Engineer: A binder has to cover greasy side chains while satisfying the polar groups it takes away from water. How does a 63-residue minibinder manage that on the DUF3598 domain-containing protein from Sorangium cellulosum?

The target sequence is: MPPTCELIPIRFYFHCGWAIQVDPSFESELLYGGETLRMFDPGERREVSLSSMIYRRHDGAPFTAKEVLDTFPPHEMSGLRYEHEEGQVAGAALWMHGESDDEPEPCWVLMAIMVCPEAGRLARCTIVCKEESDRDWAVDTWRSITRTPPPVQLGPGPATS

The starting binder is: MNKELDIFPLPEKDPDSPTVMIYVIVDDKDTGKQYTFYLDVNFDHWAYADIIAEVIRLVKAAN

In silico complex, binder last:
């Protein structure tokens, strides 16, 4: 077998107009009727959960990215904070060390969001890693979340024969 | 192999079916051609390596 697999860039188009880059070695499942995309490597050393929700102001007016990002991630939590702005999306993330009550083994977590005020949508992205050195990968993966129209205007899949 | 994939899961799943339909748009940078394939994948779990292998097979069959 070759020592390196050919890297093939993959974008997975999640519902509600979100897309994310995926490592070819990963696996995925759709949870809760397709509302959450879970992606993970076979060793489960790196795991991404992505979900989308409608974000609405109480009075029905459009929200701004700043309004959403000022409340998330929580200001009082410790960790490394990241921001993102590209095209019609803006985001914030918190990279922190986490511990499980049931497991003493430490983990690292990126708690992140992307918001698109134009669409009234928020994507929640949680990335769990075994190693602190996975931080740059986690941040890059979160920052790959975009709102991109599909490359082609496709109708429903082919009719049954 | 110099290809880029865009993967779209189709909605409207049959809750009794173990598979879901996806479609994959392939940009083949070596030939400049674009392909669209419709595939069934396991509803609960899929490996992108399996999707890649099937797409490569279908591209070869189309040429």
């Amino acid at each position: 077998m070759p020592p390196t697999c050919e890297l093939i860039p993959i974008r997975f188009y999640f519902h509600c107009g979100w897309a994310i880059q995926v490592d070819p070695s990963f696996e995925s499942e759709l949870l809760y009727g397709g509302e959450t995309l879970r992606m993970f490597d076979p060793g489960e050393r790196r795991e991404v959960s992505l979900s989308s929700m409608i974000y609405r102001r109480h009075d029905g007016a459009p929200f701004t990215a700043k309004e959403v990002l000022d409340t998330f991630p929580p200001h009082e939590m410790s960790g490394l904070r990241y921001e993102h702005e590209e095209g019609q999306v803006a985001g914030a993330a918190l990279w922190m060390h986490g511990e499980s009550d049931d497991e003493p083994e430490p983990c690292w977590v990126l708690m992140a969001i992307m918001v698109c005020p134009e669409a009234g949508r928020l994507a929640r992205c949680t990335i769990v890693c075994k190693e602190e050195s996975d931080r740059d990968w986690a941040v890059d993966t979160w920052r790959s979340i975009t709102r991109t129209p599909p490359p082609v205007q496709l109708g429903p899949g082919p009719a049954t024969s | 192999m110099n290809k880029e994939l865009d993967i779209f899961p189709l909605p409207e799943k049959d809750p009794d079916s173990p598979t879901v339909m996806i479609y994959v748009i392939v940009d083949d940078k070596d030939t400049g051609k674009q392909y669209t394939f419709y595939l069934d994948v396991n509803f609960d779990h899929w490996a992108y390596a399996d999707i890649i292998a099937e797409v490569i097979r279908l591209v070869k069959a189309a040429n």

Analyst: The site offers strands and loops that mix both kinds of chemistry. All structures and outcomes here come from computational prediction, not measurement. Each mutant is compared with the parent, the best binder so far.

Engineer: Take I7N with F43Y. What do the original residues touch?

Analyst: Ile7, in the binder's first strand, lies against target Ile10 and Phe12 and pairs its backbone with target Arg11 and Tyr13. Loop residue Phe43 has no steady partner. The mutant ranks worse and cannot be placed reliably. Polar asparagine probably suits that hydrophobic patch poorly, though neither change is isolated.

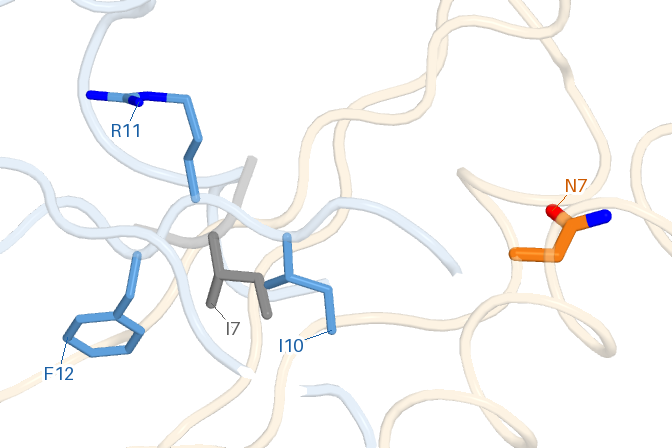
I7N is overlaid on the parent's pose, with the old side chain gray, the new one orange, and target Ile10, Arg11 and Phe12 blue. Dashes in these pictures mark polar contacts in a single prediction; some don't hold up in repeat predictions, and the text doesn't count them.

Engineer: What about L5F with P9Y?

Analyst: Both sit in the first strand. Leu5 touches target Ile10 and makes backbone hydrogen bonds with target Pro9 and Arg11, while the binder's own Pro9 meets target Phe12. The predicted loss is large, with no dependable pose. The aromatic rings may crowd the paired strands.

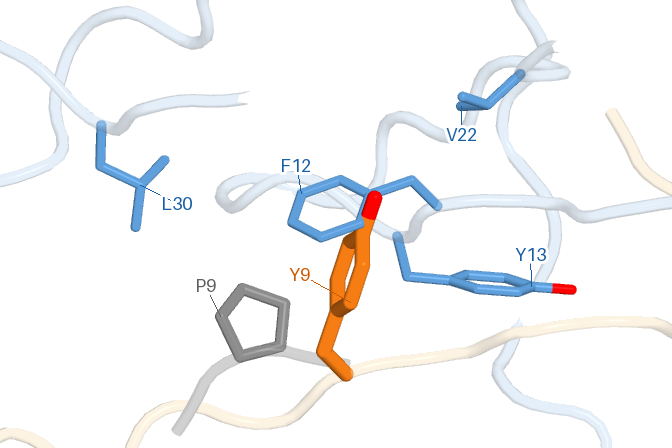
P9Y is overlaid on the parent's pose near target Phe12, Tyr13 and Leu30.

Engineer: And Y38L with I56V?

Analyst: Tyr38, in the third strand, rests on target Gly157, and helix residue Ile56 grazes target Ile8. The ranking is about the same, so the parent stays. Neither smaller residue keeps a steady contact, suggesting that these contacts contribute little.

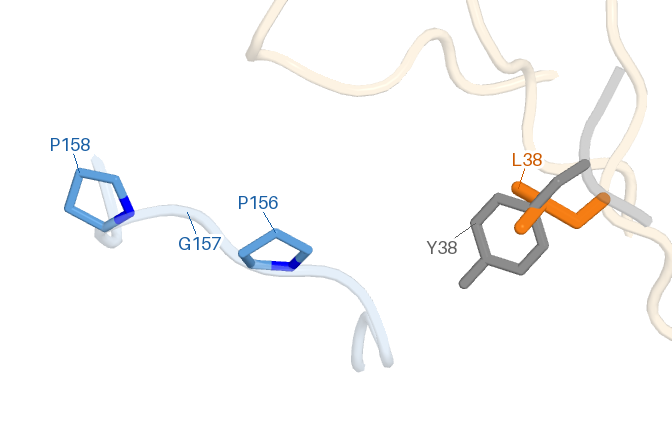
Y38L appears beside target Pro156, Gly157 and Pro158.

Engineer: How do Y23F, I25V and A47K fare?

Analyst: In the second strand, Tyr23 touches target Leu154 and Ile25 target Pro151. Loop residue Ala47 meets target Glu27. The computed effect is roughly neutral, and the changes are dropped. Phe23 and Lys47 keep those partners, while Val25 loses a contact that seems dispensable.

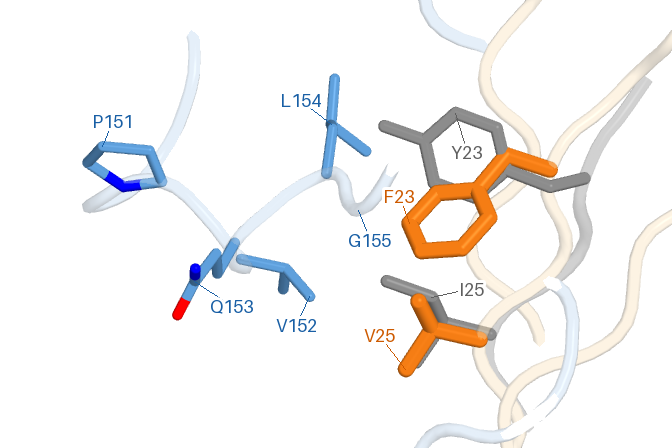
Y23F and I25V are shown with target Pro151 through Gly155.

Engineer: What happens with P9L, I25Y and Y38T?

Analyst: The old residues contact target Phe12, Pro151 and Gly157, respectively. This combination is computed to be unfavorable. Without a trustworthy pose, the contacts cannot say which change is responsible.

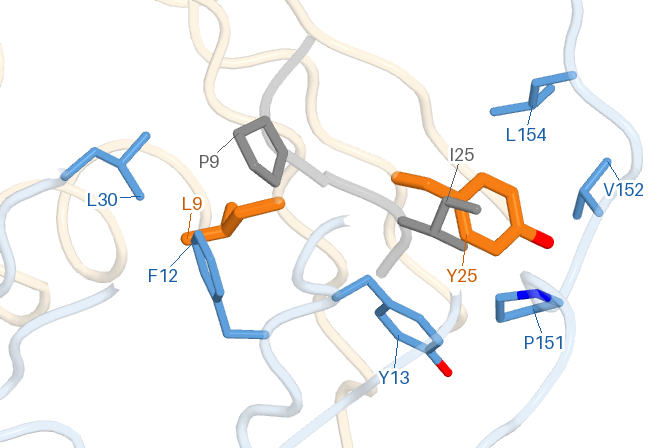
P9L and I25Y are overlaid on the parent's pose near target Phe12 and Pro151.

Engineer: And A47S alone?

Analyst: Ala47 leans on target Glu27, just before the binder's helix. Serine is predicted to destabilize the complex, and the pose is uncertain. The reason is unclear, since a mutant with the larger, charged lysine here ranks level with the parent.

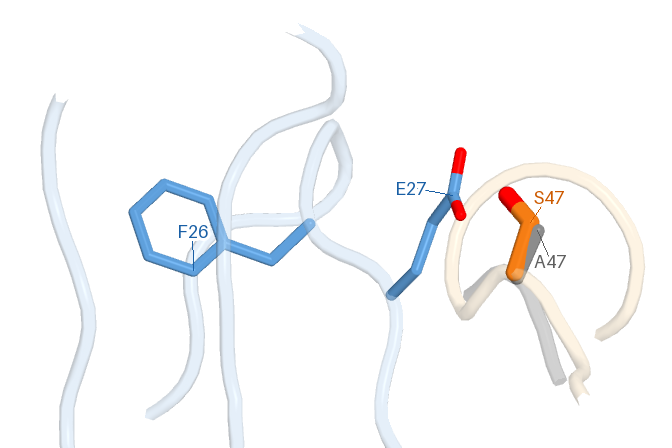
A47S is overlaid on the parent's pose beside target Phe26 and Glu27.

Engineer: What does F8W with Y38I do?

Analyst: Phe8, in the first strand, nestles against target Tyr13, Pro150 and Pro151, and Tyr38 touches target Gly157. The mutant ranks far worse, with no reliable placement. Since leucine seems tolerated at binder position 38, tryptophan's bulk is a reasonable suspect, but isoleucine could also matter.

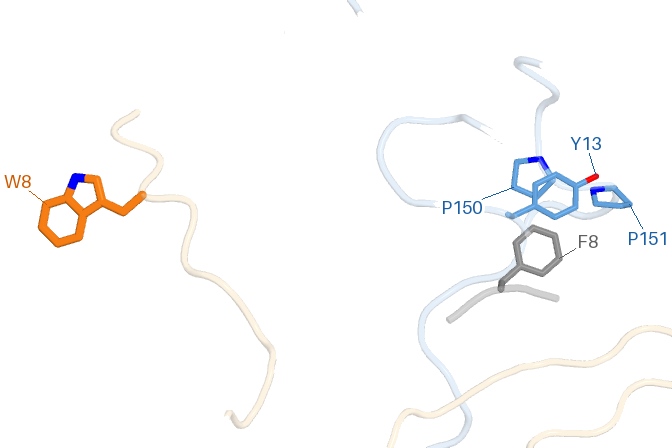
F8W is overlaid on the parent's pose with target Tyr13, Pro150 and Pro151.

Engineer: How about Y23R with Y48F?

Analyst: Tyr23 touches target Leu154. Tyr48, on the helix, sits among target Ile10, Phe12, Val22, Pro24 and Phe26 and hydrogen-bonds to target Ser28. The result is a predicted loss, without a credible pose. Removing the hydroxyl of Tyr48 could explain it, though this pair cannot settle that.

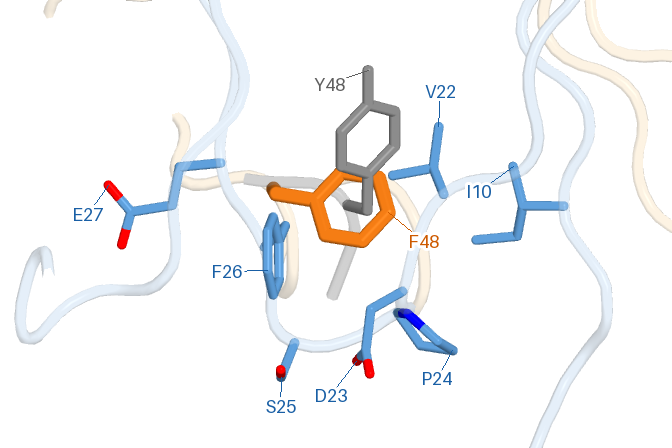
Y48F is overlaid on the parent's pose among target Ile10, Val22, Pro24 and Phe26.

Engineer: And Y23L with H45K?

Analyst: Tyr23 again rests on target Leu154, while loop residue His45 hydrogen-bonds to target Glu27 and touches target Phe40. The pair is computed to be strongly unfavorable, leaving the pose unresolved. Flexible lysine may replace the histidine ring poorly, but leucine may share the blame.

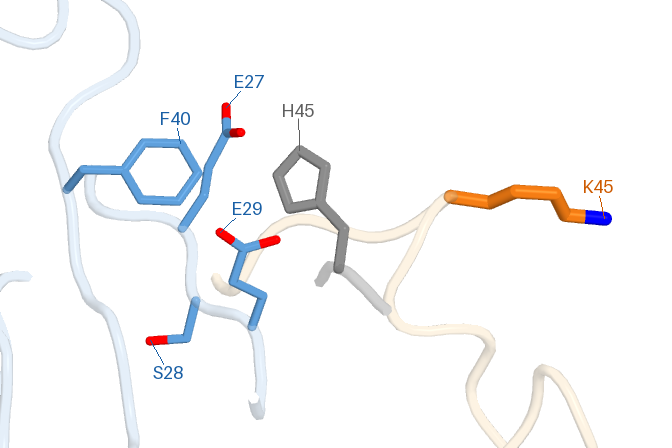
H45K is overlaid on the parent's pose near target Glu27 and Phe40.

Engineer: The parent is still the starting binder. What about K13Y, Y23R and F43K?

Analyst: Loop residue Lys13 hydrogen-bonds to the backbone of target Gly33, Tyr23 touches target Leu154, and Phe43 lacks a steady partner. The predicted gain is large, and this becomes the parent. Binder Tyr13 and Arg23 make no lasting contact, but Lys43 forms a backbone hydrogen bond with target Leu30. That may secure the binder's loop, although no single change can take the credit.

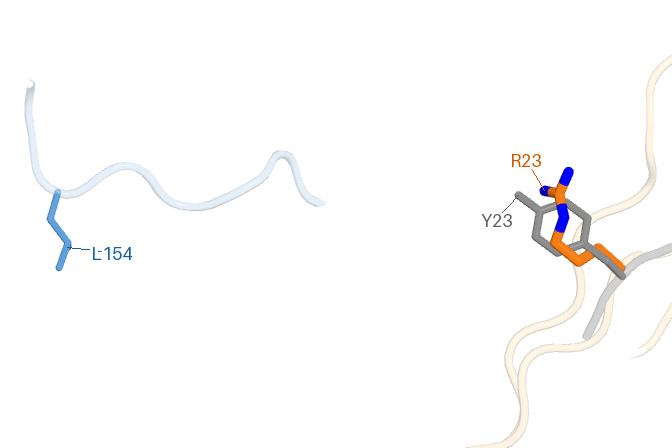
Y23R is shown with target Leu154.

Engineer: What does Y48F do alone on this parent?

Analyst: Tyr48 fills its largely hydrophobic pocket and hydrogen-bonds to target Ser28. The mutant ranks far worse. Phe48 keeps most of the packing and the backbone bond to target Phe26, and reaches target Met39, but the bond to Ser28 disappears. Binder Trp46 also loses contact with target Glu29 and Leu37. Only a hydroxyl is removed, so it probably helps anchor this region.

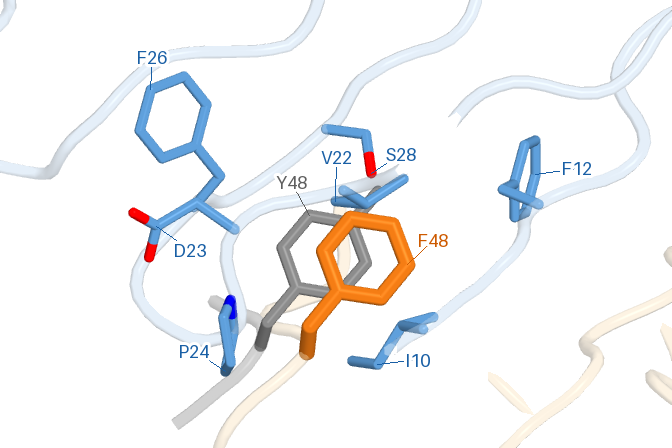
Y48F is shown among target Phe12, Val22, Phe26 and Ser28.

Engineer: Suppose D44K and H45K accompany Y48F.

Analyst: Loop residue Asp44 skims target Ser28 and Glu29, while His45 and Tyr48 hydrogen-bond to target Glu27 and Ser28, respectively. The trio is predicted to destabilize the complex greatly. Lys45 forms a salt bridge with target Glu27, and binder Trp46 gains a hydrogen bond to Ser28, yet these apparently cannot make up for the missing hydroxyl.

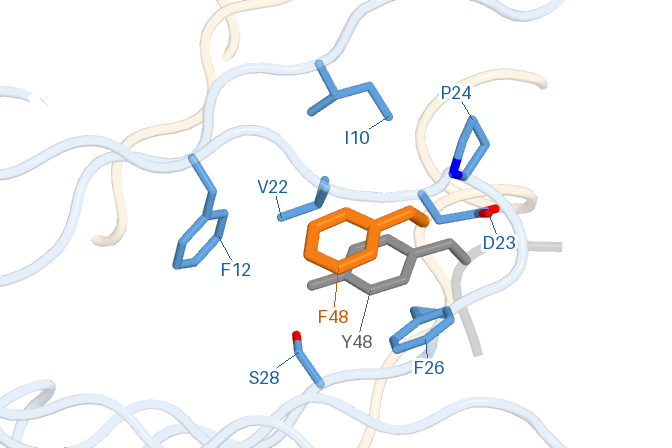
Y48F appears in this mutant with target Ile10, Pro24, Phe26 and Ser28.

Engineer: What of E4N, F8I and A47V?

Analyst: First-strand residues Glu4 and Phe8 touch target Pro9 and Tyr13, respectively, and Ala47 touches target Glu27. A large loss is predicted, with no convincing pose. Losing aromatic packing at binder position 8 is one possible cause among the three changes.

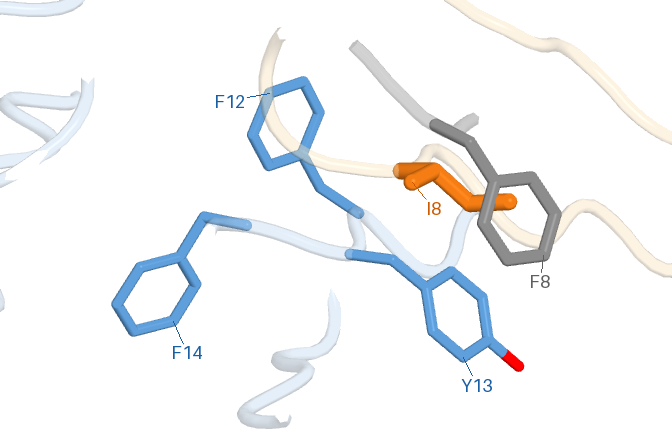
F8I is overlaid on the parent's pose beside target Phe12, Tyr13 and Phe14.

Engineer: And P9L by itself?

Analyst: Binder Pro9 lies against target Phe12. Leucine ranks better and is carried forward. The pose shifts: Leu9 touches target Ile10 and Phe12 and pairs its backbone with target Arg11 and Tyr13. Binder Leu10 gains contacts, while Glu4 and Leu5 lose some. Unlike proline, leucine has a backbone NH to donate, which plausibly helps strand pairing. The earlier loss with P9L may therefore reflect its companion changes or the different parent.

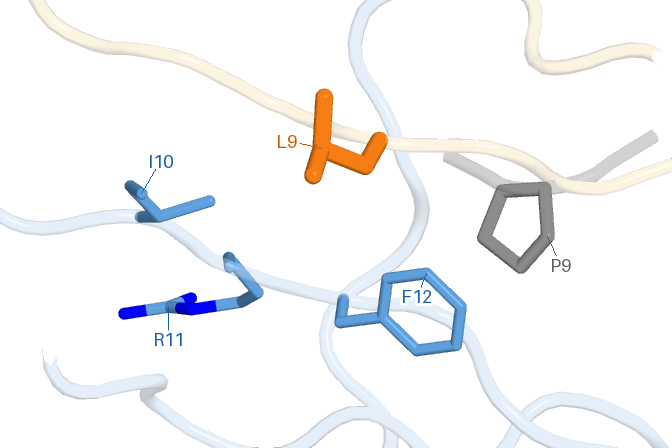
P9L is shown near target Ile10, Arg11 and Phe12, with the old binder laid onto the new pose.

Engineer: How does K3M with L9F compare?

Analyst: Lys3, early in the first strand, has no steady partner, and Leu9 covers target Ile10 and Phe12. The ranking hardly moves, so the parent stays. In another shift of pose, Met3 reaches target Ile8, and Phe9 meets target Phe12, Phe14 and Leu30. Binder Glu4 and Leu5 regain contacts as Leu10 loses its own, apparently an even trade.

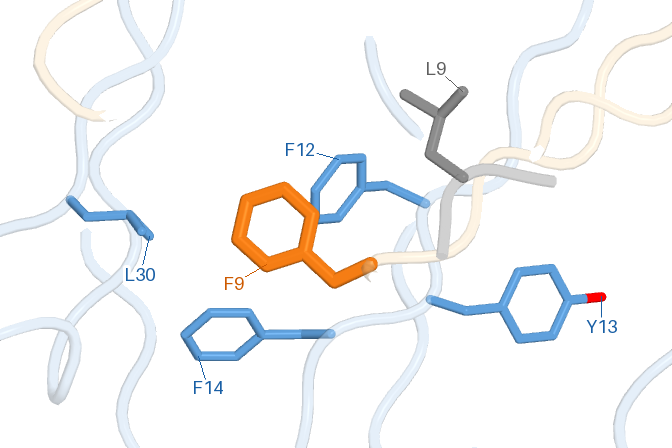
L9F is shown near target Phe12, Phe14 and Leu30, with the old binder laid onto the new pose.

Engineer: And K3L with M21R?

Analyst: Neither Lys3 nor second-strand Met21 holds a steady target contact. The pair is computed to be favorable and is kept. Leu3 only brushes target Ile8 and Pro9, whereas Arg21 hydrogen-bonds to the backbone of target Pro156 and Pro158. The pose shifts, restoring binder Leu5's pairing with target Pro9 and Arg11, while Leu9 releases target Ile10 and Arg11. Arginine likely suits the carbonyls of that proline-rich loop, though its effect is not isolated.

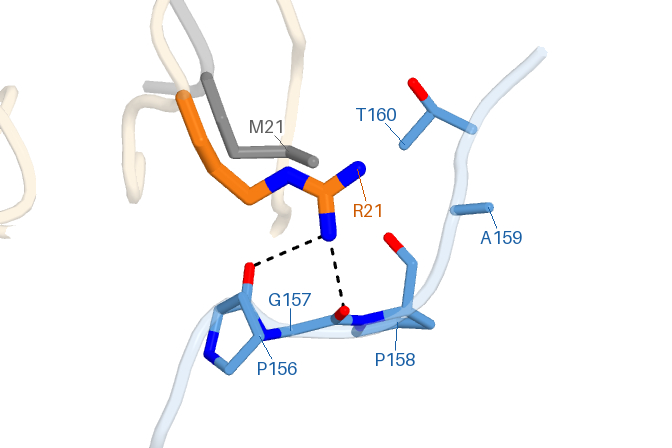
M21R is shown with target Pro156 through Thr160.

Engineer: Which design ranks best overall?

Analyst: That one, carrying K3L, P9L, K13Y, M21R, Y23R and F43K. It ranks far better than the start, and its interface is predicted with confidence.

Its sequence is: MNLELDIFLLPEYDPDSPTVRIRVIVDDKDTGKQYTFYLDVNKDHWAYADIIAEVIRLVKAAN

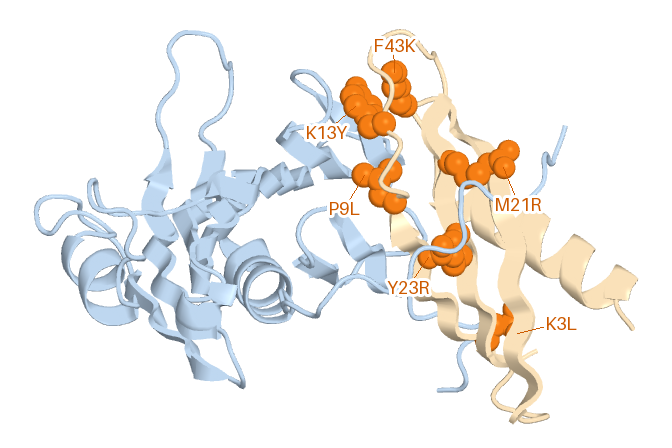
The whole complex shows the target in pale blue and the binder in pale orange, with side chains that differ from the start as orange spheres.

Engineer: So what does this target want from a binder?

Analyst: The predictions favor a binder strand that pairs with the backbone of target Pro9, Arg11 and Tyr13. It carries hydrophobic Leu5 and Ile7, aromatic Phe8, and leucine or phenylalanine rather than proline at position 9. They also favor binder Tyr48, with its ring in the pocket and its hydroxyl on target Ser28, supported by His45, Trp46 and Ala47 in the preceding loop. Hydrogen bonds to the target's backbone from binder Arg21 and the backbone of Lys43 accompany predicted gains.

The clearest things to avoid are phenylalanine at binder position 48 and serine at 47. Mutants with several changes also caution, less firmly, against a polar residue at 7, an aromatic one at 5, lysine at 45, and replacing Phe8.